# Tuning an antibody against a Streptomyces protein

The target is a glyoxalase/bleomycin resistance protein/dioxygenase from Streptomyces.

Target sequence: MARMETNRADDIGGGCGADEEVIPVLRVADAAVAVAWYARLGFVQQWEHRFEPGLPVFTEVARGRVRLFLSEHMGDARPDTLVHLRVTDLDAVAAEFGAEPEEQPWGRETELRDPDGNRLRVGSVDG

Starting antibody Fv: VH: EVQLQQSGVELVRAGSSVKMSCKASGYNISHGPMNWVKQRPGQGLEWIGYNFALFDYIAYNEKFKGKTTLTVDKSSSTAYMQLRSLTSEDSAVYFCARDVRVKTSEGGTYWGQGTTLTVSS VL: DIQMTQIPSSLSASLGDRVSISCRASQDIDDDLNWYQQKPDGTIKLLIYFADNLESGVPSRFSGSGSGTDYSLTISNLEQEDIATYFCQQHYSTPYTFGGGTKLEIK

Structure prediction before any mutation:
Amino acid sequence: MARMETNRADDIGGGCGADEEVIPVLRVADAAVAVAWYARLGFVQQWEHRFEPGLPVFTEVARGRVRLFLSEHMGDARPDTLVHLRVTDLDAVAAEFGAEPEEQPWGRETELRDPDGNRLRVGSVDG
Amino acid sequence: EVQLQQSGVELVRAGSSVKMSCKASGYNISHGPMNWVKQRPGQGLEWIGYNFALFDYIAYNEKFKGKTTLTVDKSSSTAYMQLRSLTSEDSAVYFCARDVRVKTSEGGTYWGQGTTLTVSS
Amino acid sequence: DIQMTQIPSSLSASLGDRVSISCRASQDIDDDLNWYQQKPDGTIKLLIYFADNLESGVPSRFSGSGSGTDYSLTISNLEQEDIATYFCQQHYSTPYTFGGGTKLEIK
Repeated sequence: MARMETNRADDIGGGCGADEEVIPVLRVADAAVAVAWYARLGFVQQWEHRFEPGLPVFTEVARGRVRLFLSEHMGDARPDTLVHLRVTDLDAVAAEFGAEPEEQPWGRETELRDPDGNRLRVGSVDG
Repeated sequence: EVQLQQSGVELVRAGSSVKMSCKASGYNISHGPMNWVKQRPGQGLEWIGYNFALFDYIAYNEKFKGKTTLTVDKSSSTAYMQLRSLTSEDSAVYFCARDVRVKTSEGGTYWGQGTTLTVSS
Repeated sequence: DIQMTQIPSSLSASLGDRVSISCRASQDIDDDLNWYQQKPDGTIKLLIYFADNLESGVPSRFSGSGSGTDYSLTISNLEQEDIATYFCQQHYSTPYTFGGGTKLEIK
């Protein structure tokens, strides 16, 4: 069976872009609380790290290819950051949070707030 | 599926240096600390240090500071440990380990198969 | 540095037995303790993380318990494949130190 080599061969970031990515960093007061909240959106904690006892926690949560860093460091990110998230299961997300997606000119969406005030505008990958 | 594949057996002379590798697959090597652990024959385990490449941060056990250099090449997903000024005390099996702390069902810790280093006089 | 005292250093038991291995830290490590199994061929795998969480794919006859400074690994219904050396490790503060190991043999 033939592989889809043209997609790979024409991809500028194919081989040499393997470690290139953009990962939003969201400021959180308590990483454990935030991880539990993001789990309701289907994110799974990948790792957490505290360099020594008494220092802030830094962690990654991921949902498929979507990655977020959650940081207790006051200087890493501002509270109340807006992220637009496009998912394949908008209706399931909305049901989990008791929300009704609203029709916008660009598609259906709902805005959620995490425990620290970060805003996630969740829409469908199809628009 | 996380996998750590370590380089092969090393037989080297005392006084020289050696650089061994640990190739990671199934995750981004820079996301989480890469640990190195020493085990001398018939003995327990000693933590050497870790390299957390995302932050360009390296923590060393003080015992191994000056003896070792830990590096990560993100483009090849490979961690390296160099040992210098080798003596017979450096003869051991050396492991790499991805060690992440989560309270989920996956735990997140994976070990390489080990690299055996023998230092001849 | 946090000292990890692991007892016993060796253990001989029969198939089907229940055994326990003790690990004591020189200070409170906030349950940040792992248990590892090293098979006779030298391979190492995680059994228990954060003191009492069973790693995926590890048989339920393995369990961890404890808090503060005192921790235990319990193996019930010993099987032939459990012949190994077992290590605890604190992962609370660097340097991350290991217990001295417990070599388990089946009579």

Nothing here is measured at the bench: both the structures and the outcomes are computed predictions.

## The CDR3 loops

The first design makes the change T94R in light CDR3 (numbering is sequential along each chain). Predicted binding is reduced relative to the starting antibody, which remains the reference. Light Thr94 only grazes target Glu52, and with arginine the antibody has no reliable placement. A nearby acid is apparently not enough to make a long, positive side chain fit.

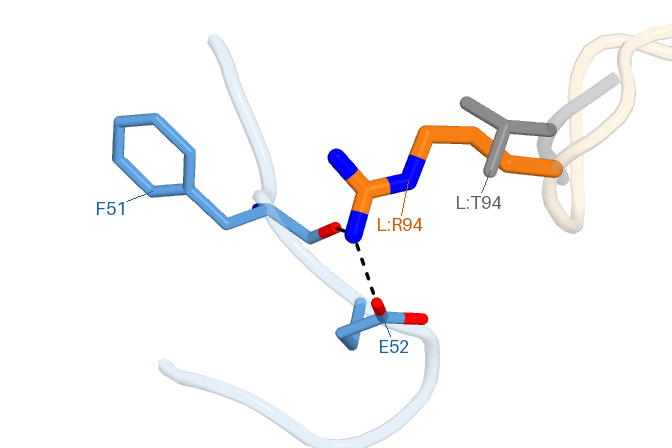
Light T94R beside target Phe51 and Glu52, with the old side chain in gray, the new one in orange and target residues in blue. The close-ups each come from a single predicted structure, whose polar contacts are dashed; some don't hold up in repeat predictions, and the text doesn't count them.

Heavy V102W is disfavored by the calculation. In heavy CDR3, Val102 rests against target Gln45 and Trp47, whereas tryptophan leaves the docking uncertain. The large indole may not fit where the compact valine does.

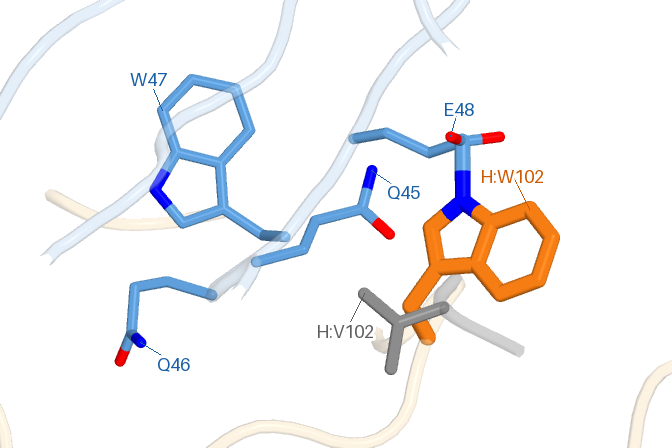
Heavy V102W alongside target Gln45, Gln46, Trp47 and Glu48.

## Heavy CDR1 and target Glu60

With heavy H31R and E106S together, predicted binding is improved, and this design becomes the reference. Heavy His31 lies against target Trp47; the arginine instead forms a salt bridge with target Glu60 and touches target Arg67, despite their like charges. Heavy Phe52 loses contact with target Phe51. Heavy position 106 has no lasting contact before or after, so the salt bridge is a plausible explanation, though the changes are not tested separately.

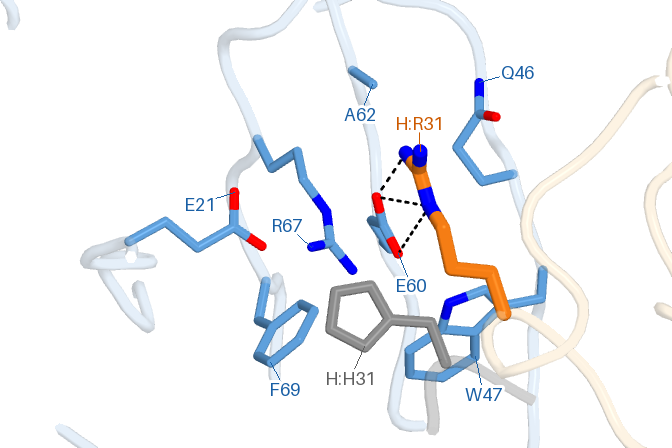
Heavy H31R among target residues including Trp47, Glu60 and Arg67.

Heavy R31H, T104S and T109N leave predicted binding essentially unchanged, so the reference stays. Heavy His31 replaces the salt bridge to target Glu60 with a hydrogen bond. The antibody shifts, heavy Phe52 regains target Phe51, and heavy Ser104 brushes target Gln45, while heavy position 109 remains unengaged. These gains may offset the lost charge pair.

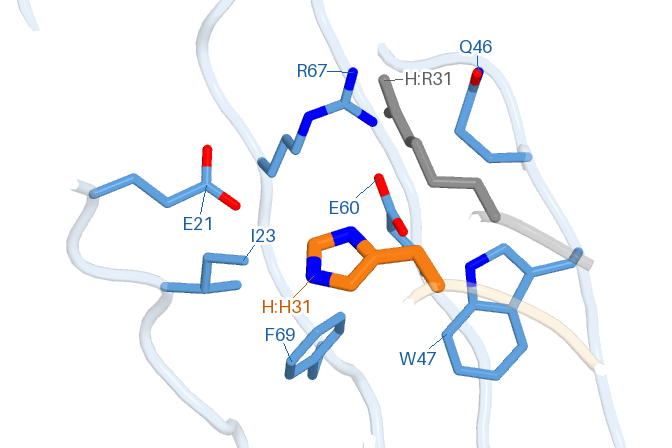
Heavy R31H near target Glu21, Trp47, Glu60 and Arg67.

The combination of heavy R31D, F55I and R98S is strongly disfavored by the calculation, and no dependable complex emerges. Aspartate would put a negative charge next to target Glu60. Isoleucine removes the ring that heavy Phe55 sets against target Trp47, Phe51 and Phe58, and serine replaces an arginine that skims target Gln46. Any of these could contribute.

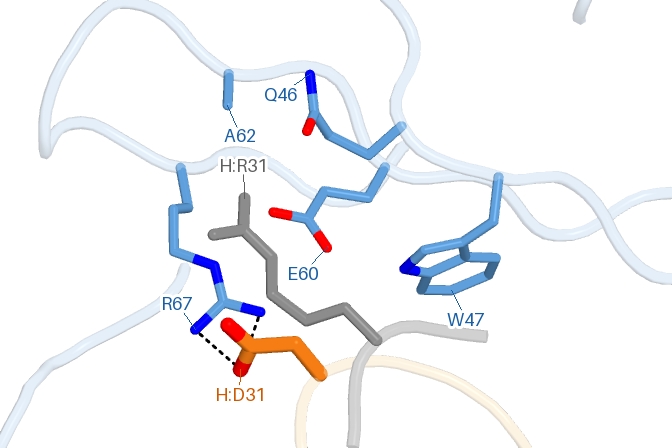
Heavy R31D with target Trp47, Glu60 and Arg67.

## Around target His49

When heavy Y50H is paired with light Y96G, predicted binding is greatly reduced. In the reference, heavy Tyr50 both rests on and hydrogen-bonds to target His49, which light Tyr96 just reaches. The variant cannot be placed with confidence, perhaps because the smaller residues leave that histidine poorly enclosed.

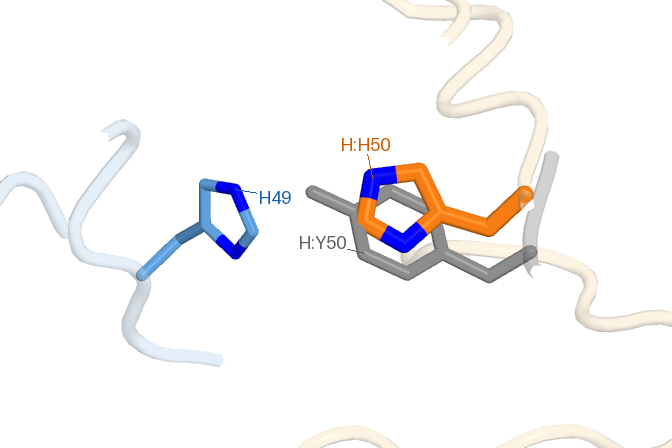
Heavy Y50H next to target His49.

The calculation strongly disfavors heavy F52S. Heavy Phe52 presses against target Trp47 and His49, and serine yields no convincing bound arrangement. Because this change comes alone, it points directly to the value of the phenyl ring: a small polar group probably cannot cover these broad target side chains.

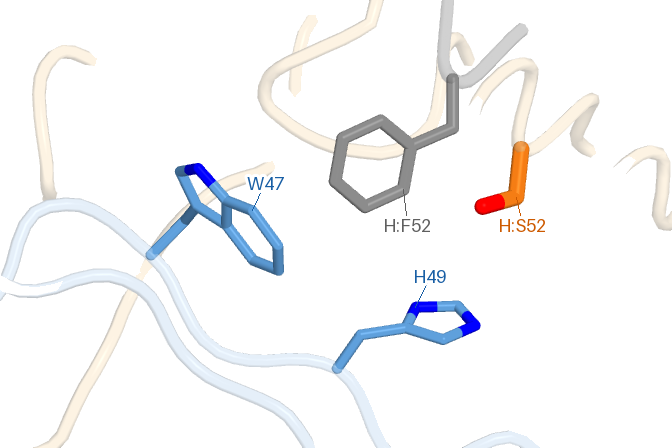
Heavy F52S beside target Trp47 and His49.

## From target Trp47 to Pro53

The next design combines heavy G32P and G107A with light S93W. It is favored by the calculation, and all three changes enter the reference. Heavy Pro32 settles against target Trp47, which glycine only grazes, and heavy Ala107 gains contact with target Gln46. Light Trp93 meets target Pro53, as the serine does.

The antibody also shifts. Heavy Arg31 adds a salt bridge to target Glu21 and now lies against target Trp47 and Glu60 instead of Arg67, while heavy Leu54 and Phe55 let go of target Trp47. Replacing glycines may stiffen the loops as well as add surface, but this design alone cannot divide the credit.

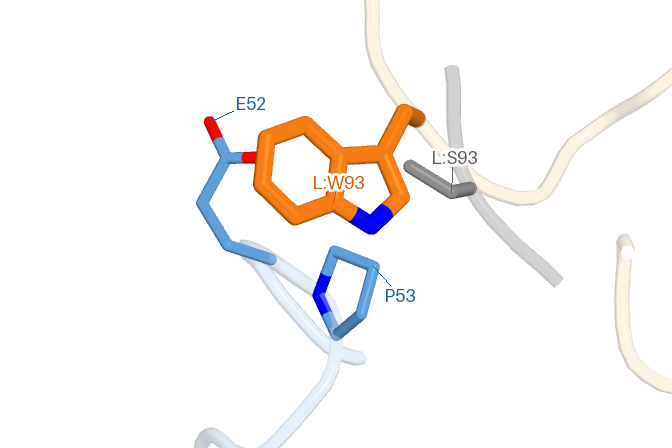
Light S93W with target Glu52 and Pro53.

Heavy Y57E reduces predicted binding. The tyrosine contacts target Ala2 and Phe51; glutamate keeps the latter and hydrogen-bonds to target His49. In the shifted complex, heavy Pro33 loses its contact with that histidine, heavy Tyr50 loses its hydrogen bond to it, and heavy Phe52 leaves target Phe51. New contacts from heavy Leu54 to target Trp47 and light Trp93 to target Glu52 seem insufficient compensation. A fresh hydrogen bond can come at its neighbors' expense.

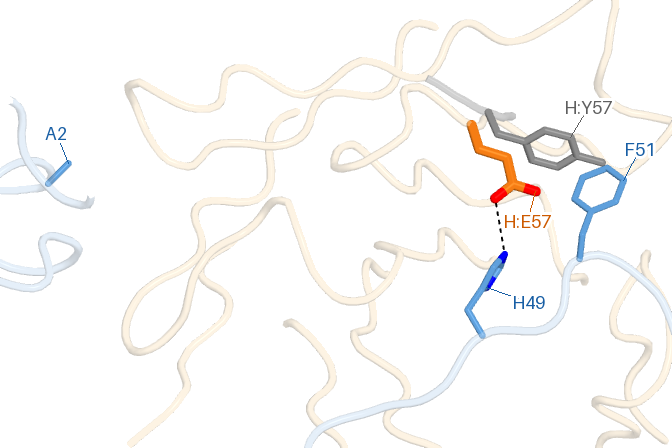
Heavy Y57E among target Ala2, His49 and Phe51.

For heavy P33Y with light W93F and T94Y, predicted binding is sharply reduced. In the reference, heavy Pro33 sits on target His49, light Trp93 sits on target Pro53, and light Thr94 brushes target Glu52. The variant has no trustworthy placement, so crowding by the new tyrosines is only a guess.

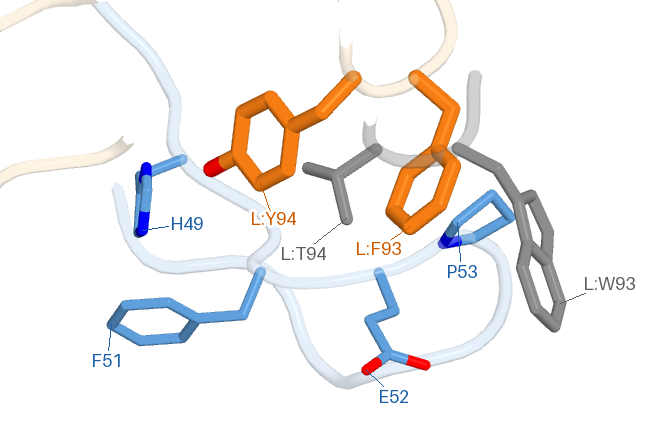
Light W93F and T94Y near target His49, Phe51, Glu52 and Pro53.

Light W93S, a return to the original residue, improves predicted binding and gives the new reference. Serine keeps the contact with target Pro53 and adds a hydrogen bond to target Glu52. In this orientation, a small hydroxyl seems to suit the acidic loop better than an indole. The result also suggests that the earlier gain comes from one or both heavy glycine replacements.

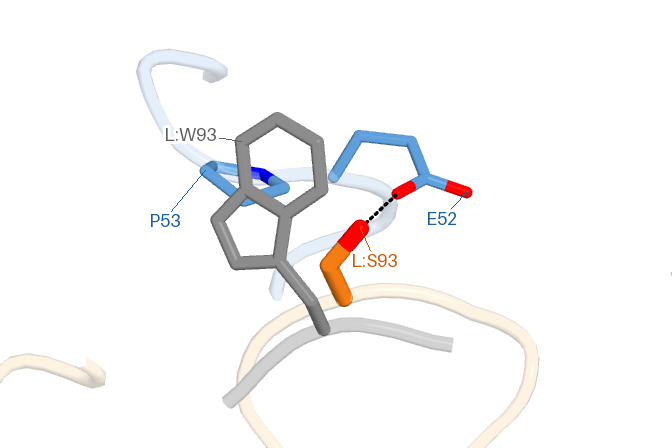
Light W93S beside target Glu52 and Pro53.

Heavy Y50N with light S93W and T94D is heavily disfavored by the calculation. Heavy Asn50 loses the tyrosine's hold on target His49. Light Trp93 touches target Glu52 and Pro53 but lacks the serine's hydrogen bond. Light Thr94, which in the current reference lies against target Glu52 and hydrogen-bonds to it, gives way to an aspartate with no stable contact, possibly through charge repulsion.

As the antibody moves, heavy Pro33 leaves target His49, light Tyr92 leaves target Pro53, and the backbone hydrogen bond between heavy Val100 and target Glu48 disappears.

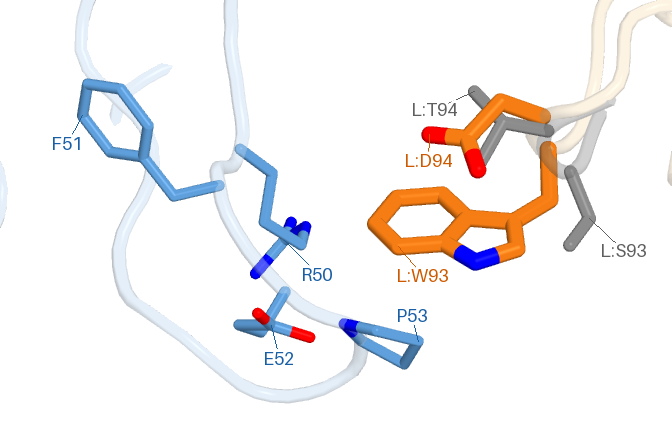
Light S93W and T94D near target Arg50, Phe51, Glu52 and Pro53, with the old binder overlaid on the new pose.

## The aromatic patch and its acidic neighbors

Heavy N28Q and F52Y, together with light T94Y, greatly reduce predicted binding. In the reference, heavy Asn28 hydrogen-bonds to target Glu21, heavy Phe52 nestles among target Trp47, His49 and Phe51, and light Thr94 holds target Glu52. Each replacement is larger and might overfill its site, but the docking is too uncertain to show which matters.

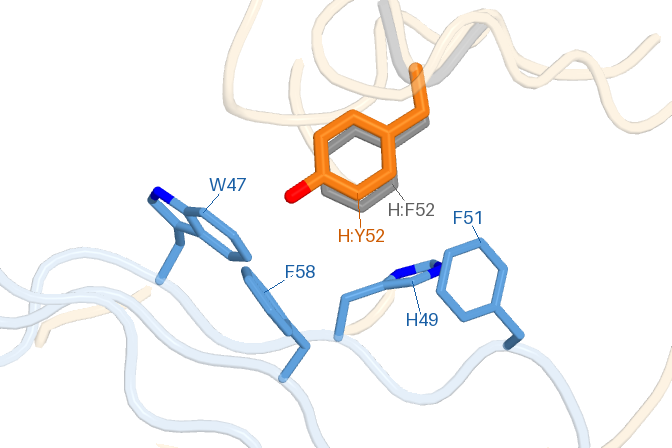
Heavy F52Y with target Trp47, His49, Phe51 and Phe58, the variant overlaid on the earlier design's pose.

With heavy R31H, D56G and T109H, predicted binding is reduced. Heavy His31 hydrogen-bonds to target Trp47 and Glu60 but gives up the arginine's salt bridges to target Glu21 and Glu60 and its contact with target Phe69. Heavy positions 56 and 109 make no lasting contact either way.

Elsewhere, salt bridges form from heavy Arg101 to target Glu48 and from light Asp32 to target Arg50. However, heavy Arg101 also nears that positive target arginine, and heavy Val102 loses target Gln45. Histidine may cost more here than in the earlier R31H design because heavy Arg31 now also reaches target Glu21, although the accompanying changes differ too.

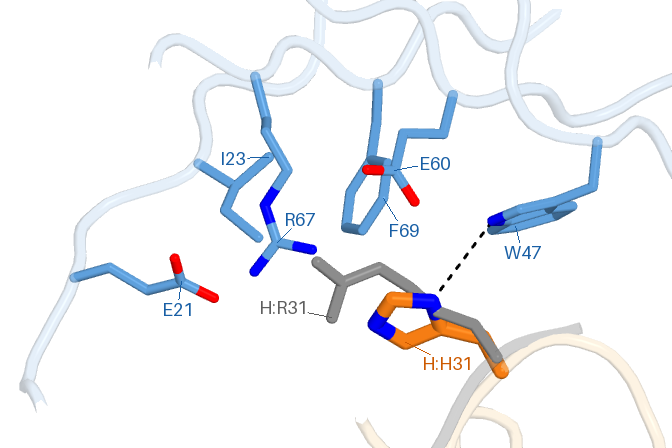
Heavy R31H among target Glu21, Trp47, Glu60, Arg67 and Phe69.

Pairing heavy F52I with light T94Y is strongly disfavored by the calculation. Heavy Ile52 retains target Trp47 and His49 but misses target Phe51. Light Tyr94 trades the threonine's bonds to target Glu52 for a hydrogen bond to the backbone of target Arg50. The antibody shifts: heavy Pro33 slides from target His49 to Trp47, and heavy Val100 loses both target Trp47 and its backbone bond to target Glu48. Contacts gained by heavy Arg31 with target Ile23 and heavy Phe55 with target His49 apparently do not make up for this.

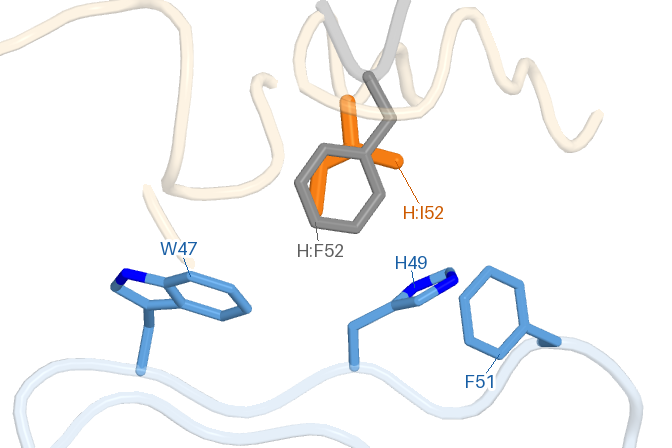
Heavy F52I beside target Trp47, His49 and Phe51.

## What this target wants from a binder

The best design overall is the reference obtained with light W93S. It carries heavy H31R, G32P, E106S and G107A with the original light chain. Its predicted binding is greatly improved over the start, and confidence in the modelled interface is moderate.

Final sequence: VH: EVQLQQSGVELVRAGSSVKMSCKASGYNISRPPMNWVKQRPGQGLEWIGYNFALFDYIAYNEKFKGKTTLTVDKSSSTAYMQLRSLTSEDSAVYFCARDVRVKTSSAGTYWGQGTTLTVSS VL: DIQMTQIPSSLSASLGDRVSISCRASQDIDDDLNWYQQKPDGTIKLLIYFADNLESGVPSRFSGSGSGTDYSLTISNLEQEDIATYFCQQHYSTPYTFGGGTKLEIK

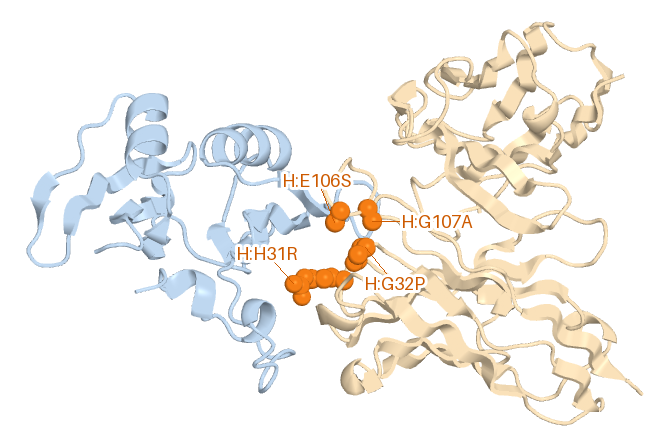
The whole final complex, with the target in pale blue, the binder in pale orange and side chains that differ from the start as orange spheres.

The predictions favor ring-shaped side chains against target Trp47, His49 and Phe51. Heavy Phe52 touches this whole patch, supported by heavy Tyr50, Phe55 and Tyr57 and the prolines at heavy 32 and 33. Along the same target strand, they favor a compact valine at heavy 102 and an orientation that pairs the backbones of heavy Val100 and target Glu48.

Around this core, the favored design offers polar partners to the target's acids: arginine at heavy 31 for target Glu21 and Glu60, and the small hydroxyl residues light Ser93 and Thr94 for target Glu52.

The clearest things to avoid, each disfavored on its own, are serine at heavy 52, glutamate at heavy 57, tryptophan at heavy 102 or light 93, and arginine at light 94. Designs with aspartate at heavy 31, smaller residues at heavy 50, or tyrosine or aspartate at light 94 are also disfavored by the calculation, though those changes appear only in combinations.